The starting design was a 74-residue minibinder that laid its second and third helices across the strands of an outer membrane protein beta-barrel domain-containing protein from Chitinophaga. Structures and outcomes here were all computed from predicted models of the complex, and none was measured.

Target sequence: MKIKWLISFFLLCIITKARAQSEFPKGWIFPLEMGQGVVTNFHSDPDLFLATLAFSPQVTVVPGRLRLGLSGGGAFYNKRIYGTGGGRVSLMISKGPKVMESTVLNAQLVGEFLFGTKDQRLVGGGFATEIGHMATISMKAHRDYVWNNWWFSGSLGIHLFKKKAPKLPEL

Starting binder sequence: DDDIDRLLEPAARIALTSSDHRERLIAAAAHFVLSVIRVVRIVADSEADSEETKRHIADFQFSNFELGARINLN

Structure prediction before any mutation:
């Protein structure tokens, strides 16, 4: 039983790494993510193909370090569609290179917990990168404690309702 | 872009029609990786936050989701 030990160690790593600023701008983002992956229990049964859709409004709560958010959407596997909803947390783990100010690249560690409409209870997370203020690529793994399987997924996200571009204003 | 676009359709076709379950999973993963590469190139070629760029990326998103849904129906 080392779960609280791992959580404490993880939080310490977060604190020491998150002193770099400017990579998580303040405010909200509204990613719409679509992904695919597998659902597996590592037994004799064949792996099931997973398709996902998620809307994930998120807000920066510690600039340059931490976002909190909600996630709502659906999952398609086993020839059925399931609704999902829950929360997520995102932590910046690497500063992106500062190239021409118009391109922002970052690396994020993501934690998620999701509830599904057929009693799925998913705890997991993964890695994400935000590209150019408009797209996100992520890879995640979740454990479903009710159905005793794993979800492994990769997704593409686009940021809806992005703030107005800092291009030339009309005079 | 032409080389990547030429590989997307065969990968999707294999993912939907192959009788080998392992080959279908590999083809779907390849389709996703190619889509990610295309999205990265689209963003790199378009430094501004244009609506046309976002629509182009959204087309790849919907293509990937549609492929996943079709695989699940087969």
């Amino acid at each position: 039983m080392k779960i609280k030990w791992l959580i404490s160690f993880f939080l310490l790593c977060i604190i020491t790494k998150a002193r770099a600023q400017s990579e998580f701008p303040k405010g909200w983002i509204f990613p719409l993510e679509m992904g695919q992956g597998v659902v597996t229990n590592f037994h004799s049964d064949p792996d099931l193909f997973l398709a996902t859709l998620a809307f994930s409004p998120q807000v920066t709560v510690v600039p340059g370090r931490l976002r909190l958010g909600l996630s709502g959407g659906g999952a398609f596997y086993n020839k059925r569609i399931y609704g999902t909803g829950g929360g997520r947390v995102s932590l910046m783990i690497s500063k992106g290179p500062k190239v021409m100010e118009s391109t922002v690249l970052n690396a994020q560690l993501v934690g998620e917990f999701l509830f599904g409409t057929k009693d799925q209870r998913l705890v997991g997370g993964g890695f994400a990168t935000e590209i150019g203020h408009m797209a996100t690529i992520s890879m995640k793994a979740h454990r479903d404690y009710v159905w005793n399987n794993w979800w492994f997924s990769g997704s593409l996200g686009i940021h809806l309702f992005k703030k107005k571009a800092p291009k030339l204003p009309e005079l | 872009d032409d080389d990547i676009d030429r590989l997307l359709e065969p990968a999707a076709r294999i993912a939907l029609t192959s009788s080998d379950h392992r080959e279908r999973l590999i083809a779907a993963a390849a389709h996703f990786v190619l889509s990610v590469i295309r999205v990265v190139r689209i963003v790199a070629d378009s430094e501004a936050d244009s609506e046309e760029t976002k629509r182009h990326i959204a087309d790849f998103q919907f293509s990937n989701f549609e492929l996943g849904a079709r695989i699940n129906l087969n």

The interface was largely hydrophobic. Helix 2 ran from His21, beside target Asp47, through Phe32, over target Gly154 and Ser155, to Val43, against target Ile131 and Met134. Helix 3 ran back from target Met134 to target Phe76, with binder Ile57, Gln61 and Phe65 along the way. Each step changed the best binder so far, called the reference.

Step 1 combined Phe32Leu with Ile57Val, and predicted binding was weaker. Leu32 still met target Gln36 and Gly154 but no longer Ser155, while Val57 kept target Ile158 and lost Met134. Both smaller side chains covered less of the target, so either could have been responsible.

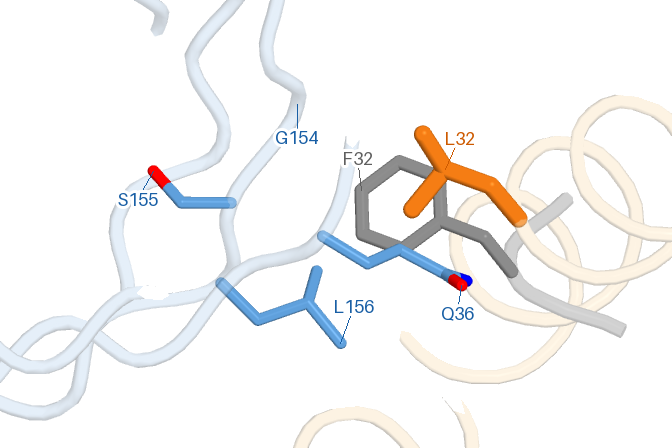
Phe32Leu near target Gln36, Gly154, Ser155 and Leu156, with the old side chain gray, the new one orange and target residues blue. Each close-up shows one of several predicted models, with close polar atoms joined by dashes; the discussion ignores those that don't recur across predictions.

Step 2, Val36Ala with Ala44Pro, ranked better and became the reference. Ala36 touched target Ile137 as valine had, and position 44 made no lasting contact before or after. Elsewhere, binder Ala28 and Asn64 reached target Gln36, Phe32 traded that residue for target Met139, and His21 lost its hydrogen bond to target Asp47. Helix 2 may have settled differently, though neither change was tested alone.

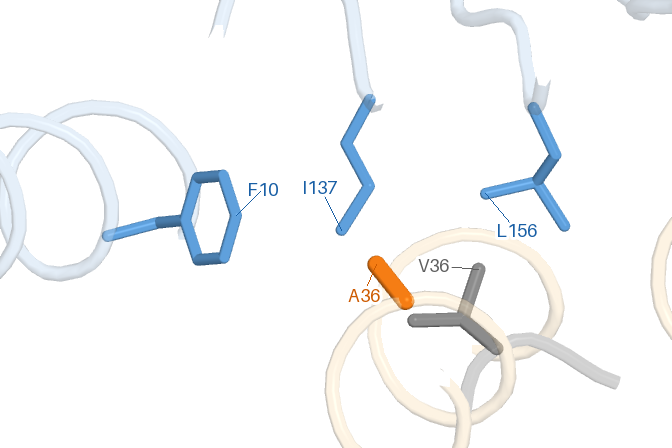
Val36Ala with target Phe10, Ile137 and Leu156.

In step 3, Phe65Asp was predicted to weaken binding greatly. The phenyl ring had rested on target Met34, Ala51 and Thr52, whereas the variant could not be placed on the target with confidence. A short, charged side chain was probably a poor match for this mostly nonpolar patch.

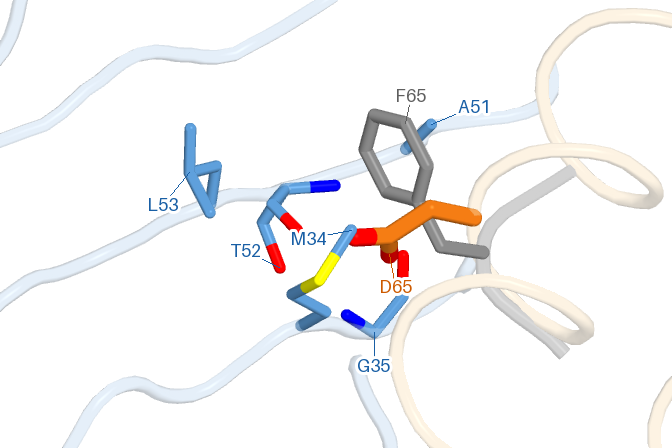
Phe65Asp overlaid on the earlier design's pose, with target Met34, Ala51, Thr52 and Leu53.

Step 4 paired Val39Ile with Ile57Leu and ranked far worse. Ile39 had the same partners as valine, target Ile137 and Leu156. Leu57 kept target Met134 and Ile158 but lost Ala135, and binder Asn64 came away from target Gln36. These small differences hardly explained so large a drop.

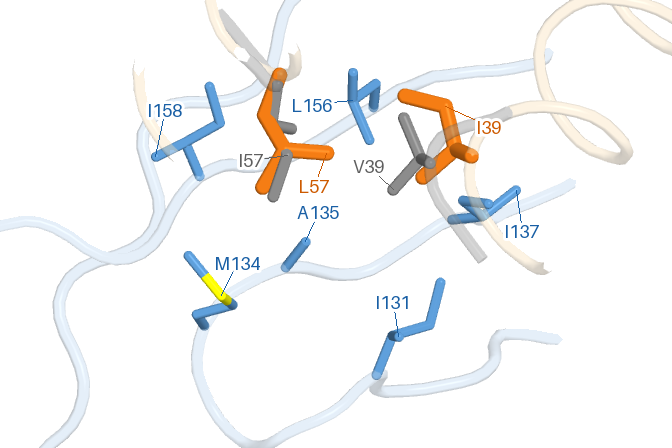
Val39Ile and Ile57Leu among target Met134, Ala135, Ile137, Leu156 and Ile158.

Step 5 made Ile57Leu alone, which gave weaker predicted binding. Target Ala135 was again lost, as were the contacts of binder Ala28 and Asn64 with target Gln36. Leucine matches isoleucine in size but branches farther from the backbone, so shape seemed to matter here. The milder penalty suggested that Ile39 had added to the drop in step 4.

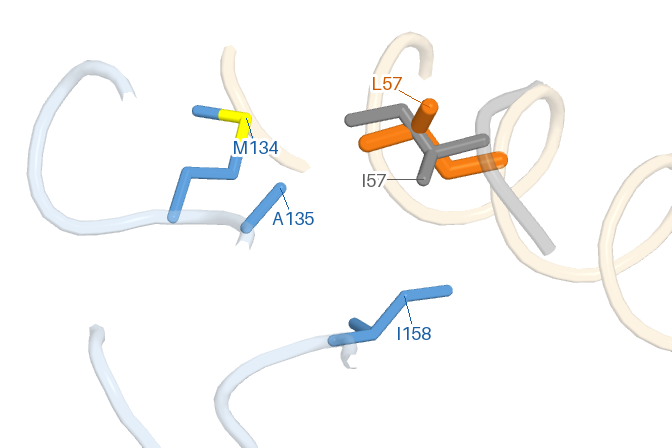
Ile57Leu beside target Met134, Ala135 and Ile158.

With Asn72Ala in step 6, predicted binding was stronger, and the change was carried forward. Asparagine had hydrogen-bonded to the backbone of target Phe49, Phe76 and Asn78. Alanine gave up those bonds, nestled against target Phe49 and Phe76, and formed a main-chain hydrogen bond with target Lys79. Binder Phe65 also reached target Leu53. A methyl group may have suited the aromatic surroundings better than an amide, which is costly to remove from water.

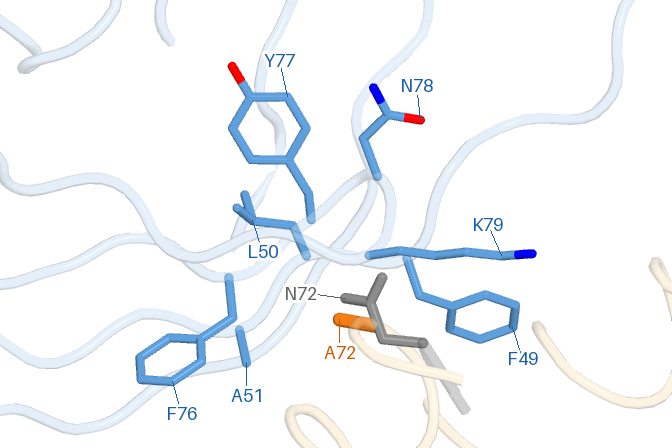
Asn72Ala with target Phe49, Phe76, Tyr77, Asn78 and Lys79.

Step 7 brought Ala28Val and Phe65Tyr together, and predicted binding was much weaker. Ala28 had only grazed the target, while Val28 leaned on target Gln36 and made a backbone hydrogen bond to it. Tyr65 kept most of the ring's partners but lost target Ala51, and binder Phe32 and Phe62 also shed contacts. The hydroxyl may have been hard to accommodate, or valine too bulky; the pair did not separate these possibilities.

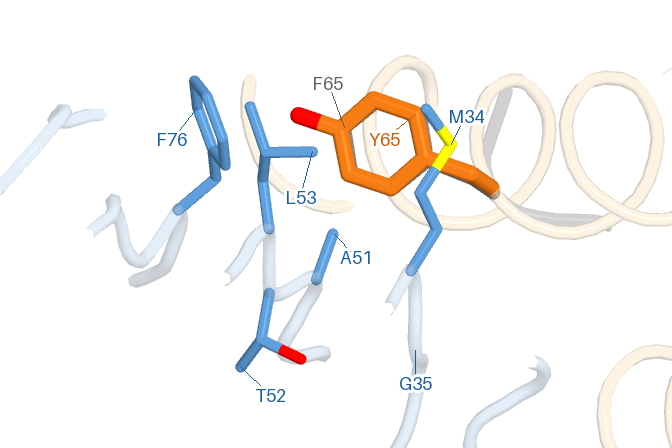
Phe65Tyr over target Met34, Ala51, Thr52, Leu53 and Phe76.

Gln61Met, in step 8, ranked worse. Glutamine had hydrogen-bonded to the backbone of target Leu32 and Leu156. Methionine could not replace those bonds, although it kept the packing against target Met34, Leu156 and Ile158 and added Gly157. Farther off, binder His21 lost target Asp47 and Phe49, and binder Arg24 lost Phe49 too, which may have contributed in this background.

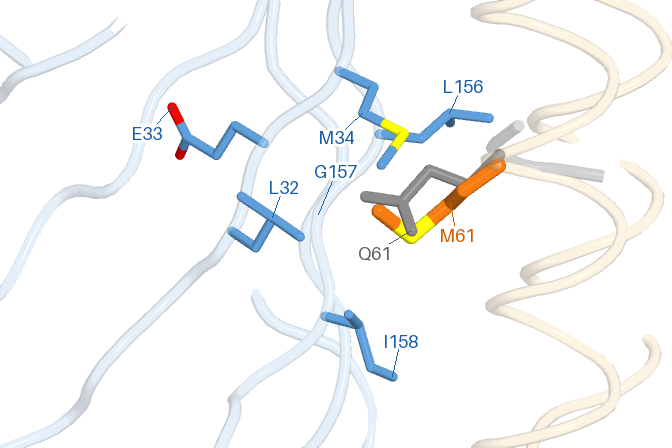
Gln61Met with target Leu32, Met34, Leu156, Gly157 and Ile158.

Step 9, Ala28Ser with Ile71Leu, was predicted to strengthen binding and supplied the new reference. Where alanine had only brushed target Gln36 and Phe49, Ser28 made a backbone hydrogen bond to Gln36. Leu71 lay against target Phe49, as isoleucine had. A small polar residue beside the glutamine and a different fit against the ring were both plausible reasons, and the gain belonged to the pair.

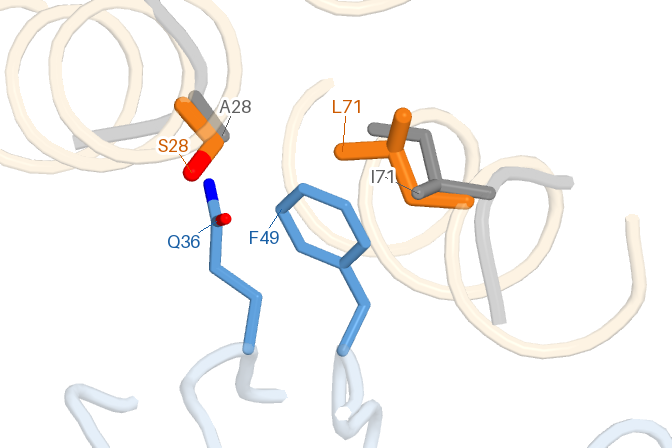
Ala28Ser and Ile71Leu near target Gln36 and Phe49.

Step 10 tried Gln61Met on this new reference, and predicted binding was essentially unchanged. Methionine again gave up the hydrogen bonds to target Leu32 and Leu156, this time adding both Gly157 and Ile158, while binder His21 and Arg24 kept their contacts. Extra packing may have offset the lost bonds, so the cost of this change appeared to depend on the rest of the binder.

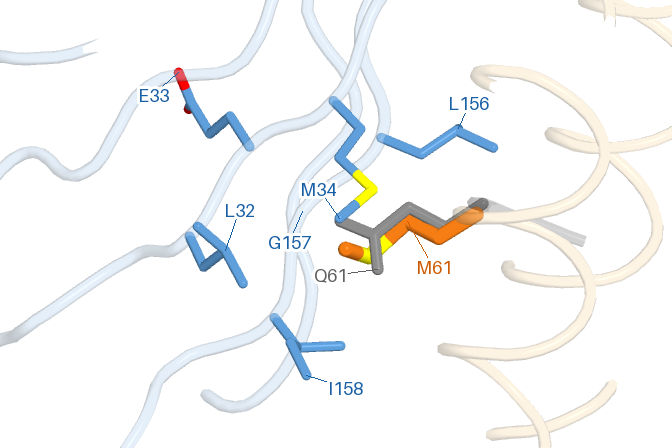
Gln61Met alongside target Leu32, Met34, Leu156, Gly157 and Ile158.

In step 11, Asp20Ser with Val39Ile ranked about the same, and the reference stayed. Position 20, in a loop, had no persistent target contact as either residue. Val39 had only skimmed the target, whereas Ile39 rested on target Leu156. Binder Ile57 meanwhile exchanged target Ala135 for Ile158, and Lys54 lost target Met134, so contacts seemed to be redistributed without net benefit.

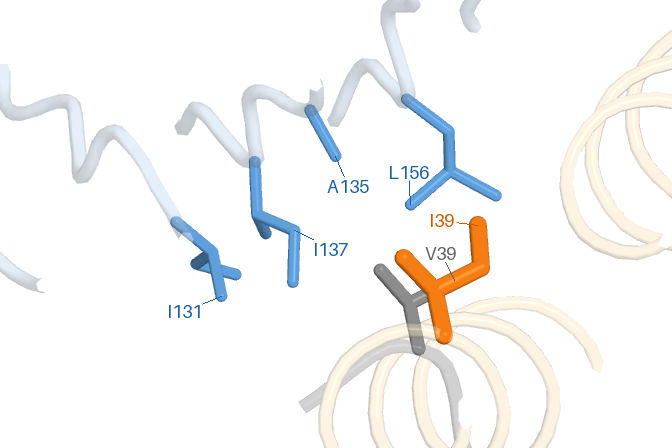
Val39Ile with target Ile131, Ala135, Ile137 and Leu156.

Step 12 introduced Val40Ile and Ser63Glu, which left predicted binding about level, and neither was kept. The longer Ile40 reached target Ile137, which valine had scarcely met, while position 63 stayed out of steady contact. Binder Ser28 also gained a hydrogen bond to target Gln36. Added contacts evidently did not guarantee a better rank.

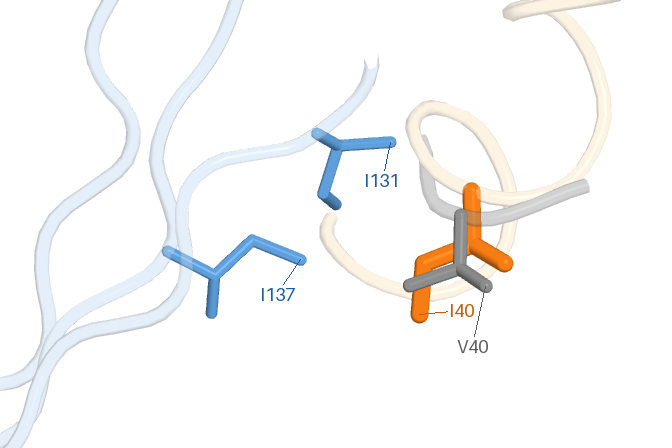
Val40Ile beside target Ile131 and Ile137.

Lys54Tyr with Phe65Trp, in step 13, ranked far worse. Tyr54 kept target Met134 and Ile158 and reached Lys162, but lacked lysine's hydrogen bond to the backbone of target His159. Trp65 hydrogen-bonded to the backbone of target Thr52 yet no longer packed against that residue or Leu53. The larger ring may have fitted poorly, though the lost bond at position 54 could also have mattered.

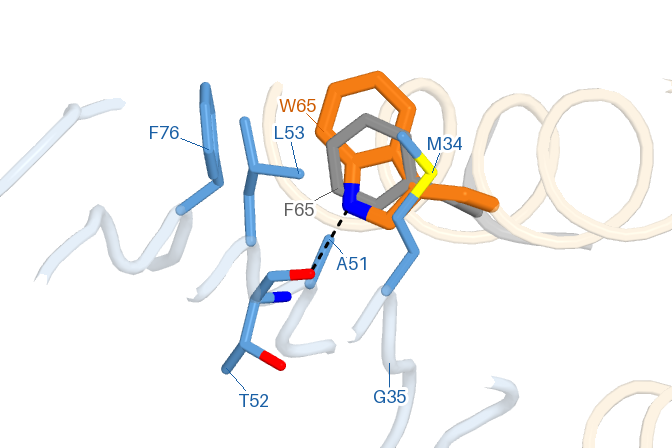
Phe65Trp over target Met34, Ala51, Thr52, Leu53 and Phe76.

Step 14 made Phe65Val alone, and predicted binding was far weaker. Phenylalanine had spanned target Met34, Ala51, Thr52, Leu53 and Phe76, of which valine reached only Met34. Being hydrophobic was apparently not enough. Taken with the aspartate, tyrosine and tryptophan variants, this suggested a site suited to the size and flat, nonpolar face of a phenyl ring.

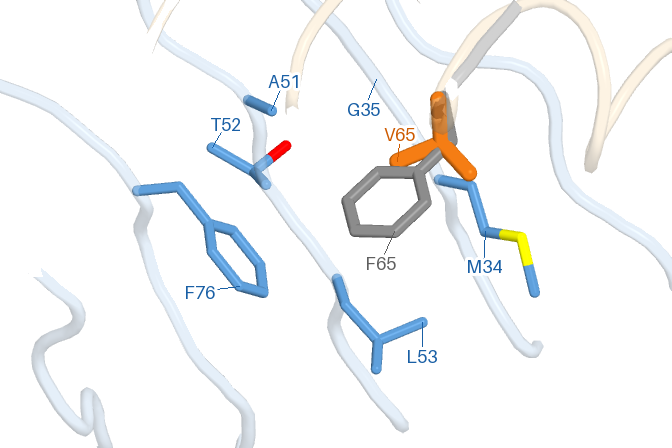
Phe65Val with target Met34, Ala51, Thr52, Leu53 and Phe76.

Step 15 joined Gln61Met to Phe62Leu and ranked level with the reference, which was retained. Met61 once more exchanged the hydrogen bonds for packing on target Gly157 and Ile158, and Leu62 touched target Met34 as phenylalanine had. Since Gln61Met alone had been neutral on this reference, position 62 did not seem to need a ring.

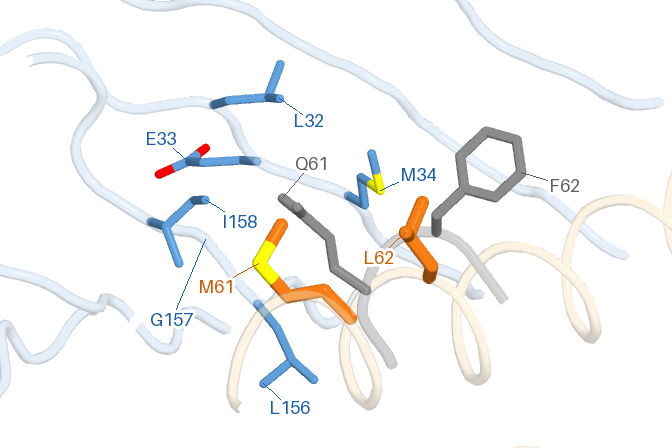
Gln61Met and Phe62Leu near target Leu32, Met34, Leu156, Gly157 and Ile158.

The best design overall came from step 9 and carried Ala28Ser, Val36Ala, Ala44Pro, Ile71Leu and Asn72Ala. It ranked far better than the start, and its interface was predicted with confidence.

Final binder sequence: DDDIDRLLEPAARIALTSSDHRERLIASAAHFVLSAIRVVRIVPDSEADSEETKRHIADFQFSNFELGARLALN

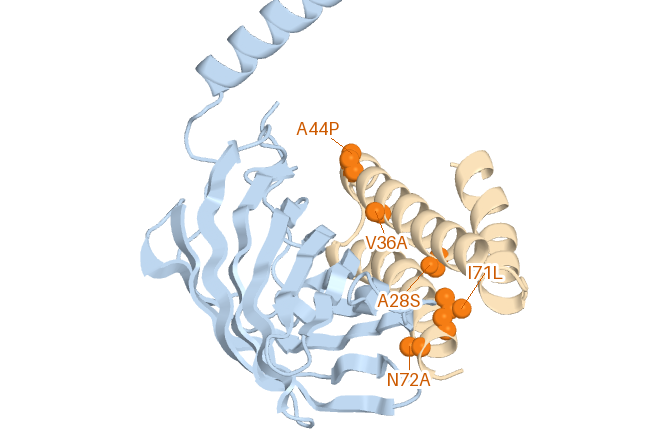
The whole final complex, with the target pale blue, the binder pale orange and side chains that differ from the start as orange spheres.

For this target, the predictions favored a hydrophobic binder face built around Phe65, lying across target Met34, Ala51 to Leu53 and Phe76. Isoleucine was preferred at binder position 57, against target Met134 and Ala135, and Phe32 was best left over target Gly154 and Ser155, though it was changed only in a pair. Gln61, bonded to the target backbone, was never bettered by methionine. Small residues were favored at the binder's position 72, where alanine met target Phe49 and Phe76, and, on the evidence of paired changes, at 28 (serine, by target Gln36) and 36 (alanine, by target Ile137), along with Pro44 and Leu71.

The predictions argued against charge or a small side chain at binder position 65 and against leucine at 57. Designs with tyrosine or tryptophan at 65 also fared badly, each alongside a second change, and extra bulk at 39 or 40 brought no predicted gain.